# Antibody recognition of proteasome assembly chaperone 3

The target was proteasome assembly chaperone 3 from *Rhizoctonia solani*.

Target sequence: METTPTASPFKITSHYTPSDTEGGHHIVSHITHLIDSYFIWVGGTVERPDSLQVPPPQAGGLLADNEANQQDSIPDSRSVEILVAQAMQTGSLAKDFSCAMPTTQISTPALGVPIFRSRDSDESLALSQRLARRFKKQIFLSLDIPVLIKTSGQTSYFMSQVEKHLLVTLRSFNNQ

Starting Fv, with heavy (HC) and light (LC) chains each numbered sequentially: VH: EVTLKESGPALVKPTQTLTLTCTFSGFSLSKALAEVGWIRQPPGKALEWLANILGNDIFLYNPSLKNRLTISKDTSKNQVVLTMTNMDPVDTATYYCARLSIFYADVWGQGTMVTVSS VL: DIQMTQSPSSLSASVGDRVTITCLASEDIDGDLAWYQQKPGKAPKLLIYAASNLQSGVPSRFSGSGSGTDYTLTISSLQPEDFATYYCQQYFSLPYTFGGGTKVEIK

Backbone model:
Amino acid sequence: METTPTASPFKITSHYTPSDTEGGHHIVSHITHLIDSYFIWVGGTVERPDSLQVPPPQAGGLLADNEANQQDSIPDSRSVEILVAQAMQTGSLAKDFSCAMPTTQISTPALGVPIFRSRDSDESLALSQRLARRFKKQIFLSLDIPVLIKTSGQTSYFMSQVEKHLLVTLRSFNNQ
Amino acid sequence: EVTLKESGPALVKPTQTLTLTCTFSGFSLSKALAEVGWIRQPPGKALEWLANILGNDIFLYNPSLKNRLTISKDTSKNQVVLTMTNMDPVDTATYYCARLSIFYADVWGQGTMVTVSS
Amino acid sequence: DIQMTQSPSSLSASVGDRVTITCLASEDIDGDLAWYQQKPGKAPKLLIYAASNLQSGVPSRFSGSGSGTDYTLTISSLQPEDFATYYCQQYFSLPYTFGGGTKVEIK
Repeated sequence: METTPTASPFKITSHYTPSDTEGGHHIVSHITHLIDSYFIWVGGTVERPDSLQVPPPQAGGLLADNEANQQDSIPDSRSVEILVAQAMQTGSLAKDFSCAMPTTQISTPALGVPIFRSRDSDESLALSQRLARRFKKQIFLSLDIPVLIKTSGQTSYFMSQVEKHLLVTLRSFNNQ
Repeated sequence: EVTLKESGPALVKPTQTLTLTCTFSGFSLSKALAEVGWIRQPPGKALEWLANILGNDIFLYNPSLKNRLTISKDTSKNQVVLTMTNMDPVDTATYYCARLSIFYADVWGQGTMVTVSS
Repeated sequence: DIQMTQSPSSLSASVGDRVTITCLASEDIDGDLAWYQQKPGKAPKLLIYAASNLQSGVPSRFSGSGSGTDYTLTISSLQPEDFATYYCQQYFSLPYTFGGGTKVEIK
């Protein structure tokens, strides 16, 4: 008999999208599924899941030696969880952080409030508003754009990849 | 230059399963957010979206057809396969595969006409 | 499902005319709208994405505008090669849906 601990009253998922470019920043996100809300941290990393020391899953029926392929292999979920956790620890939860709510009005944008503003970007507000309207959920969005992306003038491209990553990820929750 | 080409049977009997293959070049589904989709058009009617598949193995289906559709890929062959079960004459249409960019189709295949007749 | 209503369903115009086609969404689609041109017997061709962005290689006489639920495709000076059916498509939410089309005939 297995009792579920009370320490997990909500679902937490981690997600990874490799960069389109060699040496580019991969998109990583951590999503807490709340009642009628998503709490999202999203950022970038140059690390890959297969570059981490990950203990093999216990009782895994699959052979681990089949995972010796190149960077295009689909990583297992535990490796992604560890990668995302490490990226969050080196990033900032509050650097560019907004909350948006879906509106009841058909023709109005979602209401949004910046909670913390980055000095050199406030991309989370507009993105959280678009996500809230699209998914009809309250969205807490913490956006951690890597410094190298900002200083190299790649912010617009990175943000387009972040939005695509989140759109695809959130849509997959509803299109089982 | 990006190109896509559909292949499969031109004629299918009712209740049979349709299998269509999209062979493409000029891009690869090894990129995680690269995206290929299927759209159909009954003769003289509007276009209807069917399914998408991405390089990171995310699959999206039109909810009205979800129970009948399966999409898969073979990245090494640059191929995407659509399977649609329990075909009916109302499914007679031209079937297109397309490269998608954030869910709109920026490059289309020439299409393949599939007739479902009793 | 988001319904896309195009008007008119058909129109006739002369070469050089300004042509306007409208597309109404049943709910706000936040500019996630594409326009396609389809000539008889051919696959659709993307003209406009994100409501107003012209696809590479599309002549500048084509333009898109609109927001919320109301969107417009404009051909500023109709050419003989513009005889086609035009479709709008929303990609805001699943399922992605298309308008019924507007057939443009040259007088």

Every structure and every gain, loss or tie described here was computed rather than measured.

## The heavy-chain loops and the helix around Val168

The first design carried HC Leu54→Phe, and its predicted hold on the target was far firmer than that of the starting antibody. Both side chains rested against Val168, on a target helix. With the partner unchanged, the broader aromatic ring probably gave CDR-H2 better cover of this nonpolar spot. The design became the template, meaning the best so far, on which further mutations were made and judged.

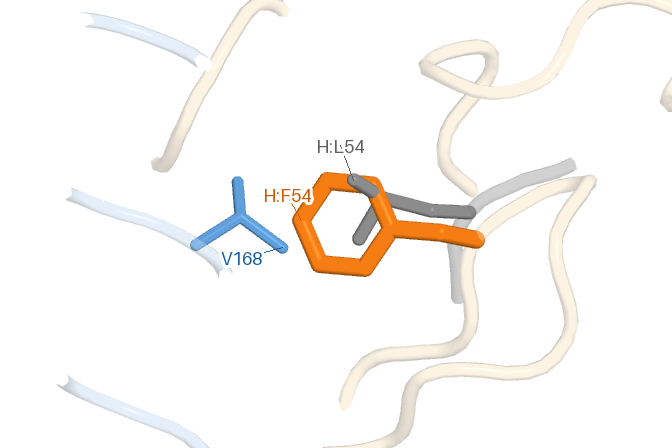
HC Leu54→Phe beside target Val168, with the old side chain gray, the new one orange and the target blue. Throughout, dashed lines are the polar contacts of just the one model drawn; the text counts only contacts that most of the models share.

Once HC Phe59→Gln + LC Tyr96→His was introduced, the binder was expected to grip more tightly than the template. In CDR-H2, Phe59 had leaned on target Gln176, whereas Gln59 only grazed Asn175. In CDR-L3, histidine preserved the hydrogen bond to target Arg171. LC Leu94 gained contact with that arginine, while HC Phe103 parted from target Leu167 and LC Phe92 from target Arg133. These mixed changes did not explain the gain or single out either mutation. Both were carried forward.

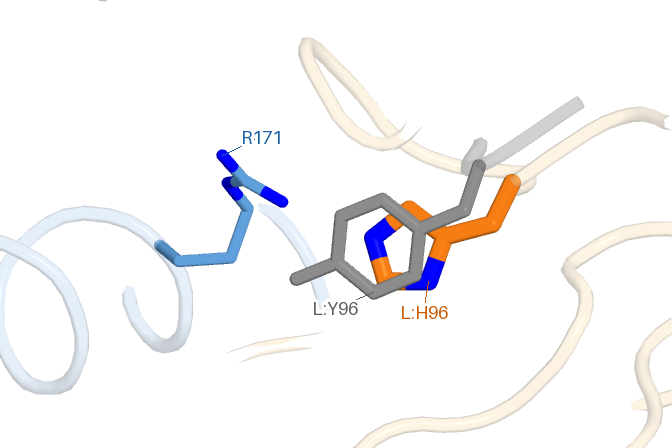
LC Tyr96→His beside target Arg171.

HC Ala32→Val + HC Phe54→Leu was set against this template, and its computed binding was far inferior. Valine in CDR-H1 touched target Pro18 just as alanine had, and leucine still met target Val168. Losing the ring was a likely cause, given the first design, although an effect of Val32 could not be excluded. Neither mutation was kept.

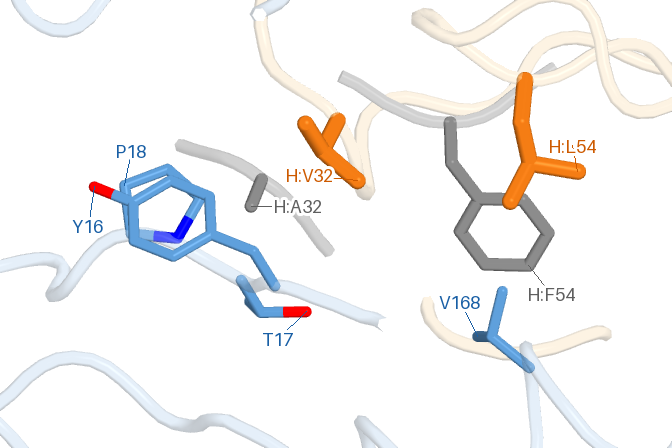
HC Ala32→Val + HC Phe54→Leu with target Tyr16, Thr17, Pro18 and Val168.

With HC Leu33→Asp, the modelled hold was far looser than the template's. This CDR-H1 leucine had nestled among target Thr17, Lys164 and Val168. Aspartate gave up those contacts and sat near target Asp20, probably adding charge repulsion to the loss of nonpolar packing.

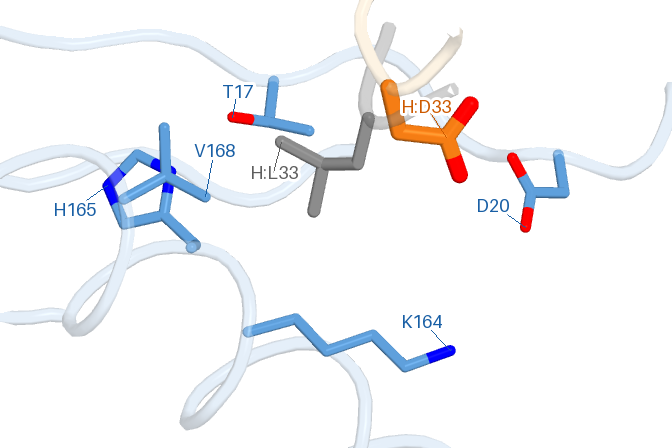
HC Leu33→Asp among target Thr17, Asp20, Lys164 and Val168.

After HC Phe103→Tyr in CDR-H3, the binder was predicted to grip more loosely than the template. Phenylalanine had lain against target Val168 and Arg171. Tyrosine kept the arginine contact and hydrogen-bonded to the backbone of target Leu167, but lost Val168. The new bond apparently did not repay the lost packing and the cost of taking a hydroxyl out of water.

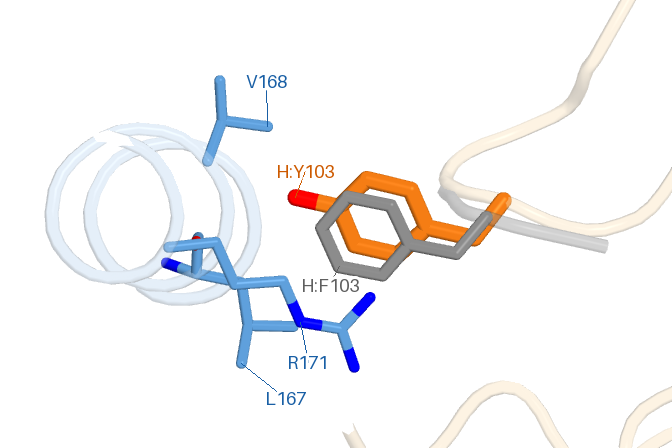
HC Phe103→Tyr with target Leu167, Val168 and Arg171.

When HC Lys31→His + HC Leu33→Asn was compared with the template, its predicted binding proved much inferior. Histidine, like lysine, touched target Asp20. Asparagine exchanged leucine's contacts with target Thr17, Lys164 and Val168 for a hydrogen bond to Gln161. Although the mutations were not separated, the result suggested that even an uncharged polar group suited HC position 33 poorly.

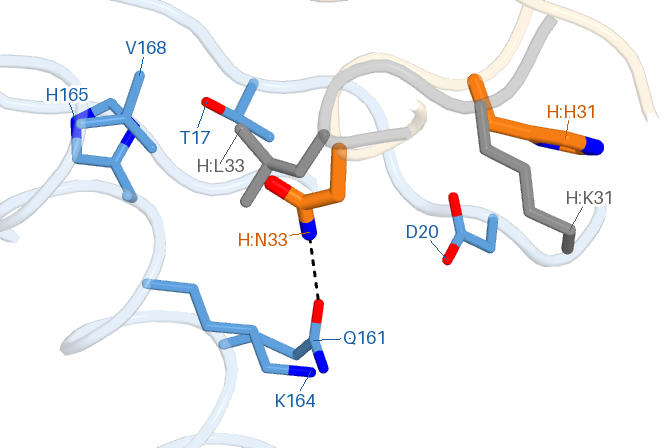
HC Lys31→His + HC Leu33→Asn with target Thr17, Asp20, Gln161, Lys164 and Val168.

Judged against the template, HC Phe54→Leu + HC Phe103→Ile had a far weaker computed hold. Both rings had bordered target Val168, and removing them together may have left it poorly covered. The variant could not be placed reliably on the target, however, so its new contacts remained unknown.

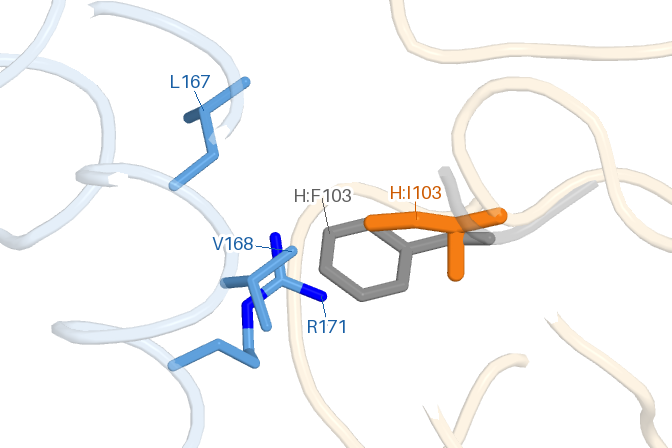
HC Phe103→Ile, laid onto the earlier design's pose, with target Leu167, Val168 and Arg171.

## The target loops and Arg134

With HC Asn56→Thr in place, the binder was expected to grip about as tightly as the template. This CDR-H2 asparagine had brushed target loop residues Thr17 and Ile74, and threonine made equally faint contact with Pro18 and Ile74. Elsewhere, LC Phe92 regained target Arg133 and HC Leu33 lost target Val168. The position appeared peripheral, and the template kept Asn56.

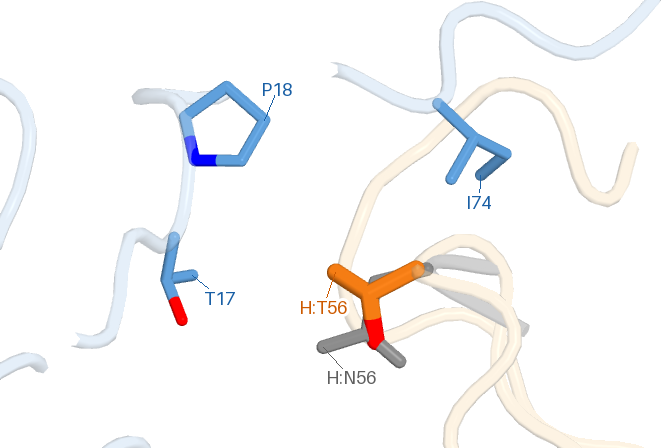
HC Asn56→Thr near target Thr17, Pro18 and Ile74.

LC Asp32→Tyr was weighed against the template, and its modelled binding was inferior. The CDR-L1 aspartate had formed a salt bridge with Arg134 on a target helix. Tyrosine merely lay against that arginine, while the backbone of LC Tyr91 gained a hydrogen bond to it. These neutral contacts seemed to be worth less than the charge pair.

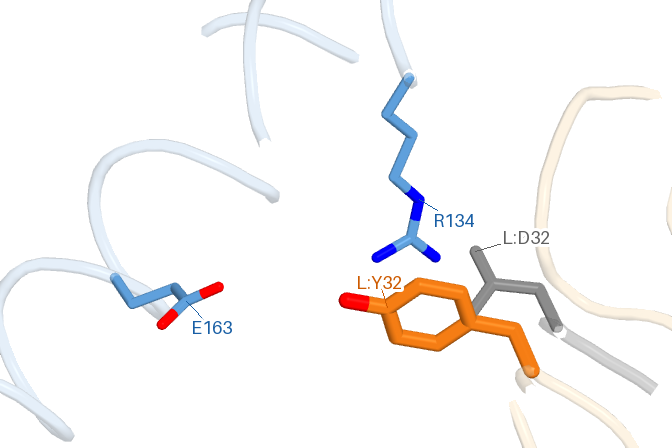
LC Asp32→Tyr with target Arg134 and Glu163.

## The helical face from Ser160 to Ser172

For HC Ile58→Asp, the predicted hold was much looser than the template's. The CDR-H2 isoleucine had pressed against target Val168, which aspartate scarcely reached. A carboxylate is costly to dehydrate, and valine offers it no polar partner, which plausibly accounted for the loss.

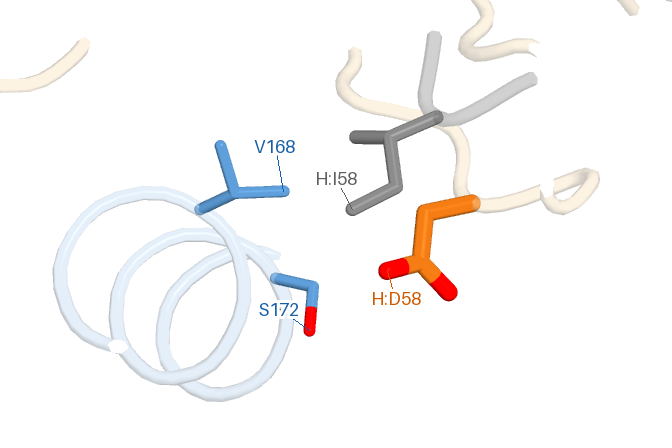
HC Ile58→Asp near target Val168 and Ser172.

Once HC Ile102→Trp was made, the binder was predicted to grip more tightly than the template. Isoleucine in CDR-H3 had only skimmed target Lys164 and Val168, whereas tryptophan spread across Ser160, Glu163, Lys164 and Leu167. The HC Leu33 backbone also gained a hydrogen bond to target Lys164, HC Phe103 recovered target Leu167, and LC Asp28 met target Ser107. The large indole probably covered helical surface beyond isoleucine's reach. This design became the template.

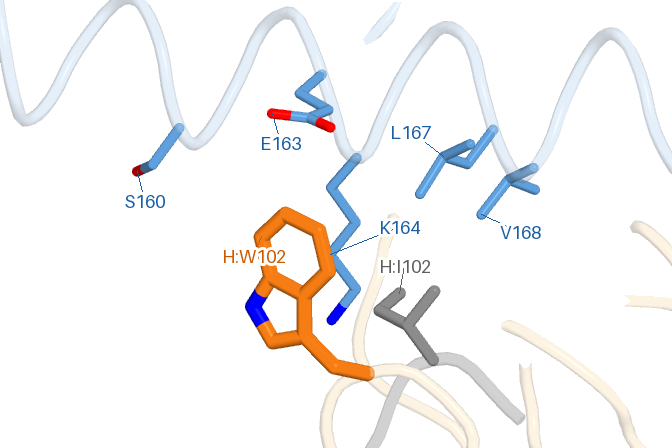
HC Ile102→Trp with target Ser160, Glu163, Lys164, Leu167 and Val168.

Set against the new template, HC Ser30→Asp + HC Phe103→Met showed inferior computed binding. Neither residue at HC position 30 made lasting contact with the target. Methionine retained target Arg171 but lost Leu167 and Val168. Also gone were the HC Leu33 backbone bond and the contacts of HC Lys31 with target Asp20 and HC Thr75 with target Gln71. The pattern fitted a preference for phenylalanine, although the paired mutations left the cause uncertain.

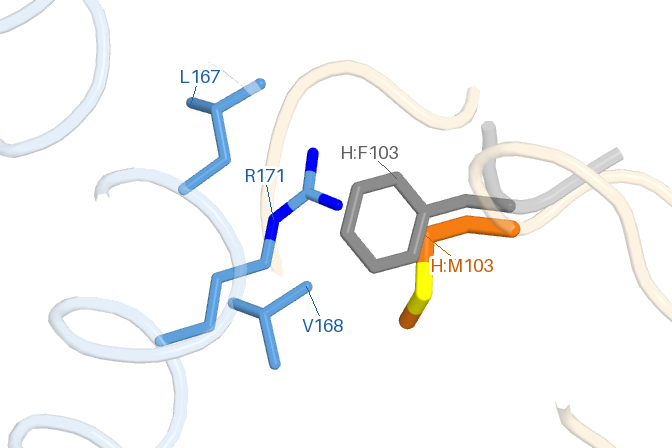
HC Phe103→Met with target Leu167, Val168 and Arg171.

The design with HC Leu33→Ile + HC Ile58→Tyr had a far looser modelled hold than the template. Ile33 kept its packing and backbone bond with target Lys164 but lost Thr17 and Val168. Tyr58 retained target Val168, added Thr169 and Ser172, and hydrogen-bonded to His15. HC Lys66 gained contact with target Asn175, while HC Trp102 lost target Ser160 and HC Thr75 lost target Gln71. Altered branching at position 33, added bulk at 58, or both may have disturbed the fit.

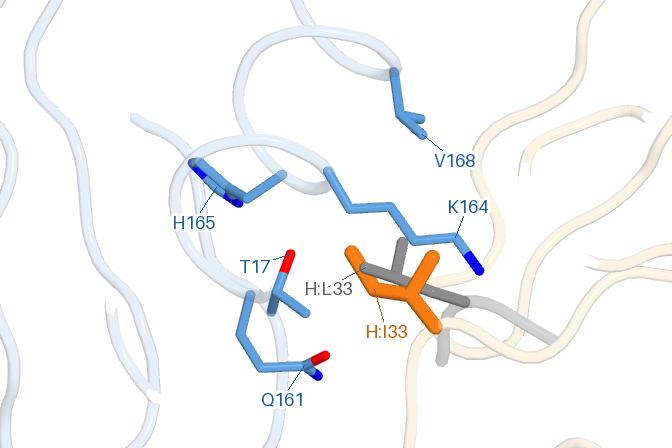
HC Leu33→Ile with target Thr17, Gln161, Lys164, His165 and Val168.

With HC Leu33→Val alone, the binder was expected to grip far more loosely than the template. Valine kept the backbone bond to target Lys164, but its side chain met Asp20 in place of Thr17, Lys164 and Val168. HC Thr75 also left target Gln71, and LC Asp28 left target Ser107. Nonpolar character therefore seemed insufficient without leucine's reach and shape.

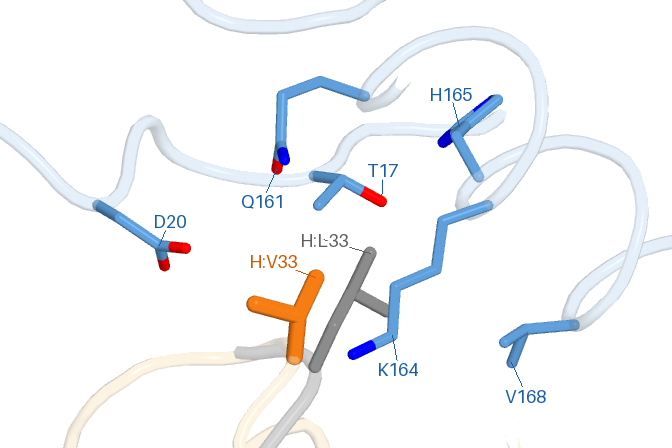
HC Leu33→Val with target Thr17, Asp20, Lys164 and Val168.

## Around Asn175 and Arg171

HC Tyr61→Val was compared with the template, and its predicted binding was essentially indistinguishable. Either residue at this CDR-H2 position hydrogen-bonded to target Asn175 through its own backbone, which probably explained why the side chain mattered little. Tyr61 was retained.

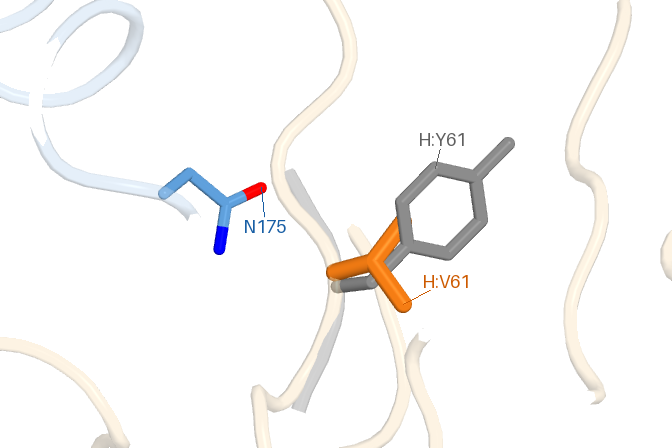
HC Tyr61→Val beside target Asn175.

Judged against the template, LC His96→Leu gave a computed hold that was neither clearly firmer nor looser. Leucine lost the hydrogen bond to target Arg171 and found no stable partner, and HC Thr75 lost target Gln71. The histidine's bond apparently added little, perhaps because other binder residues also engaged the arginine. His96 stayed in the template.

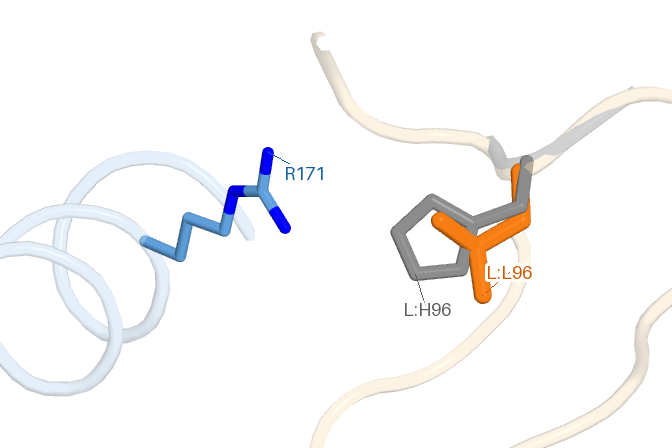
LC His96→Leu beside target Arg171.

## The interface as a whole

The best design carried HC Leu54→Phe + HC Phe59→Gln + HC Ile102→Trp + LC Tyr96→His. It was predicted to bind far better than the starting antibody, and its interface was modelled with confidence.

Final sequence: VH: EVTLKESGPALVKPTQTLTLTCTFSGFSLSKALAEVGWIRQPPGKALEWLANIFGNDIQLYNPSLKNRLTISKDTSKNQVVLTMTNMDPVDTATYYCARLSWFYADVWGQGTMVTVSS VL: DIQMTQSPSSLSASVGDRVTITCLASEDIDGDLAWYQQKPGKAPKLLIYAASNLQSGVPSRFSGSGSGTDYTLTISSLQPEDFATYYCQQYFSLPHTFGGGTKVEIK

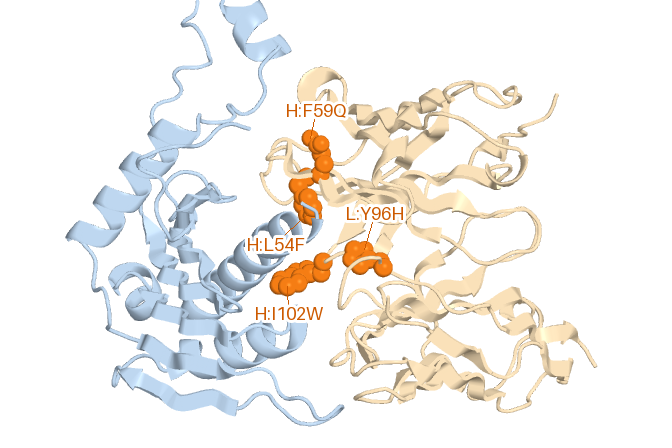
The final complex, with the target pale blue, the binder pale orange and the side chains that differ from the start as orange spheres.

The predictions favored closely fitted nonpolar side chains along the target helix bearing Lys164, Leu167 and Val168. That meant leucine at HC 33, phenylalanine at HC 54 and 103, isoleucine at HC 58 and tryptophan at HC 102. They also favored an acid at LC 32 opposite target Arg134. LC Glu27, Asp28 and Asp30 formed further salt bridges with target Lys136 or Arg133, though these positions were never varied. HC 56, HC 61 and LC 96 tolerated the single mutations tried.

The predictions argued against polar or β-branched residues at HC 33, an acid at HC 58, and replacing either phenylalanine with an aliphatic side chain. Designs that gave up packing against target Val168 while gaining a side-chain hydrogen bond also fared poorly.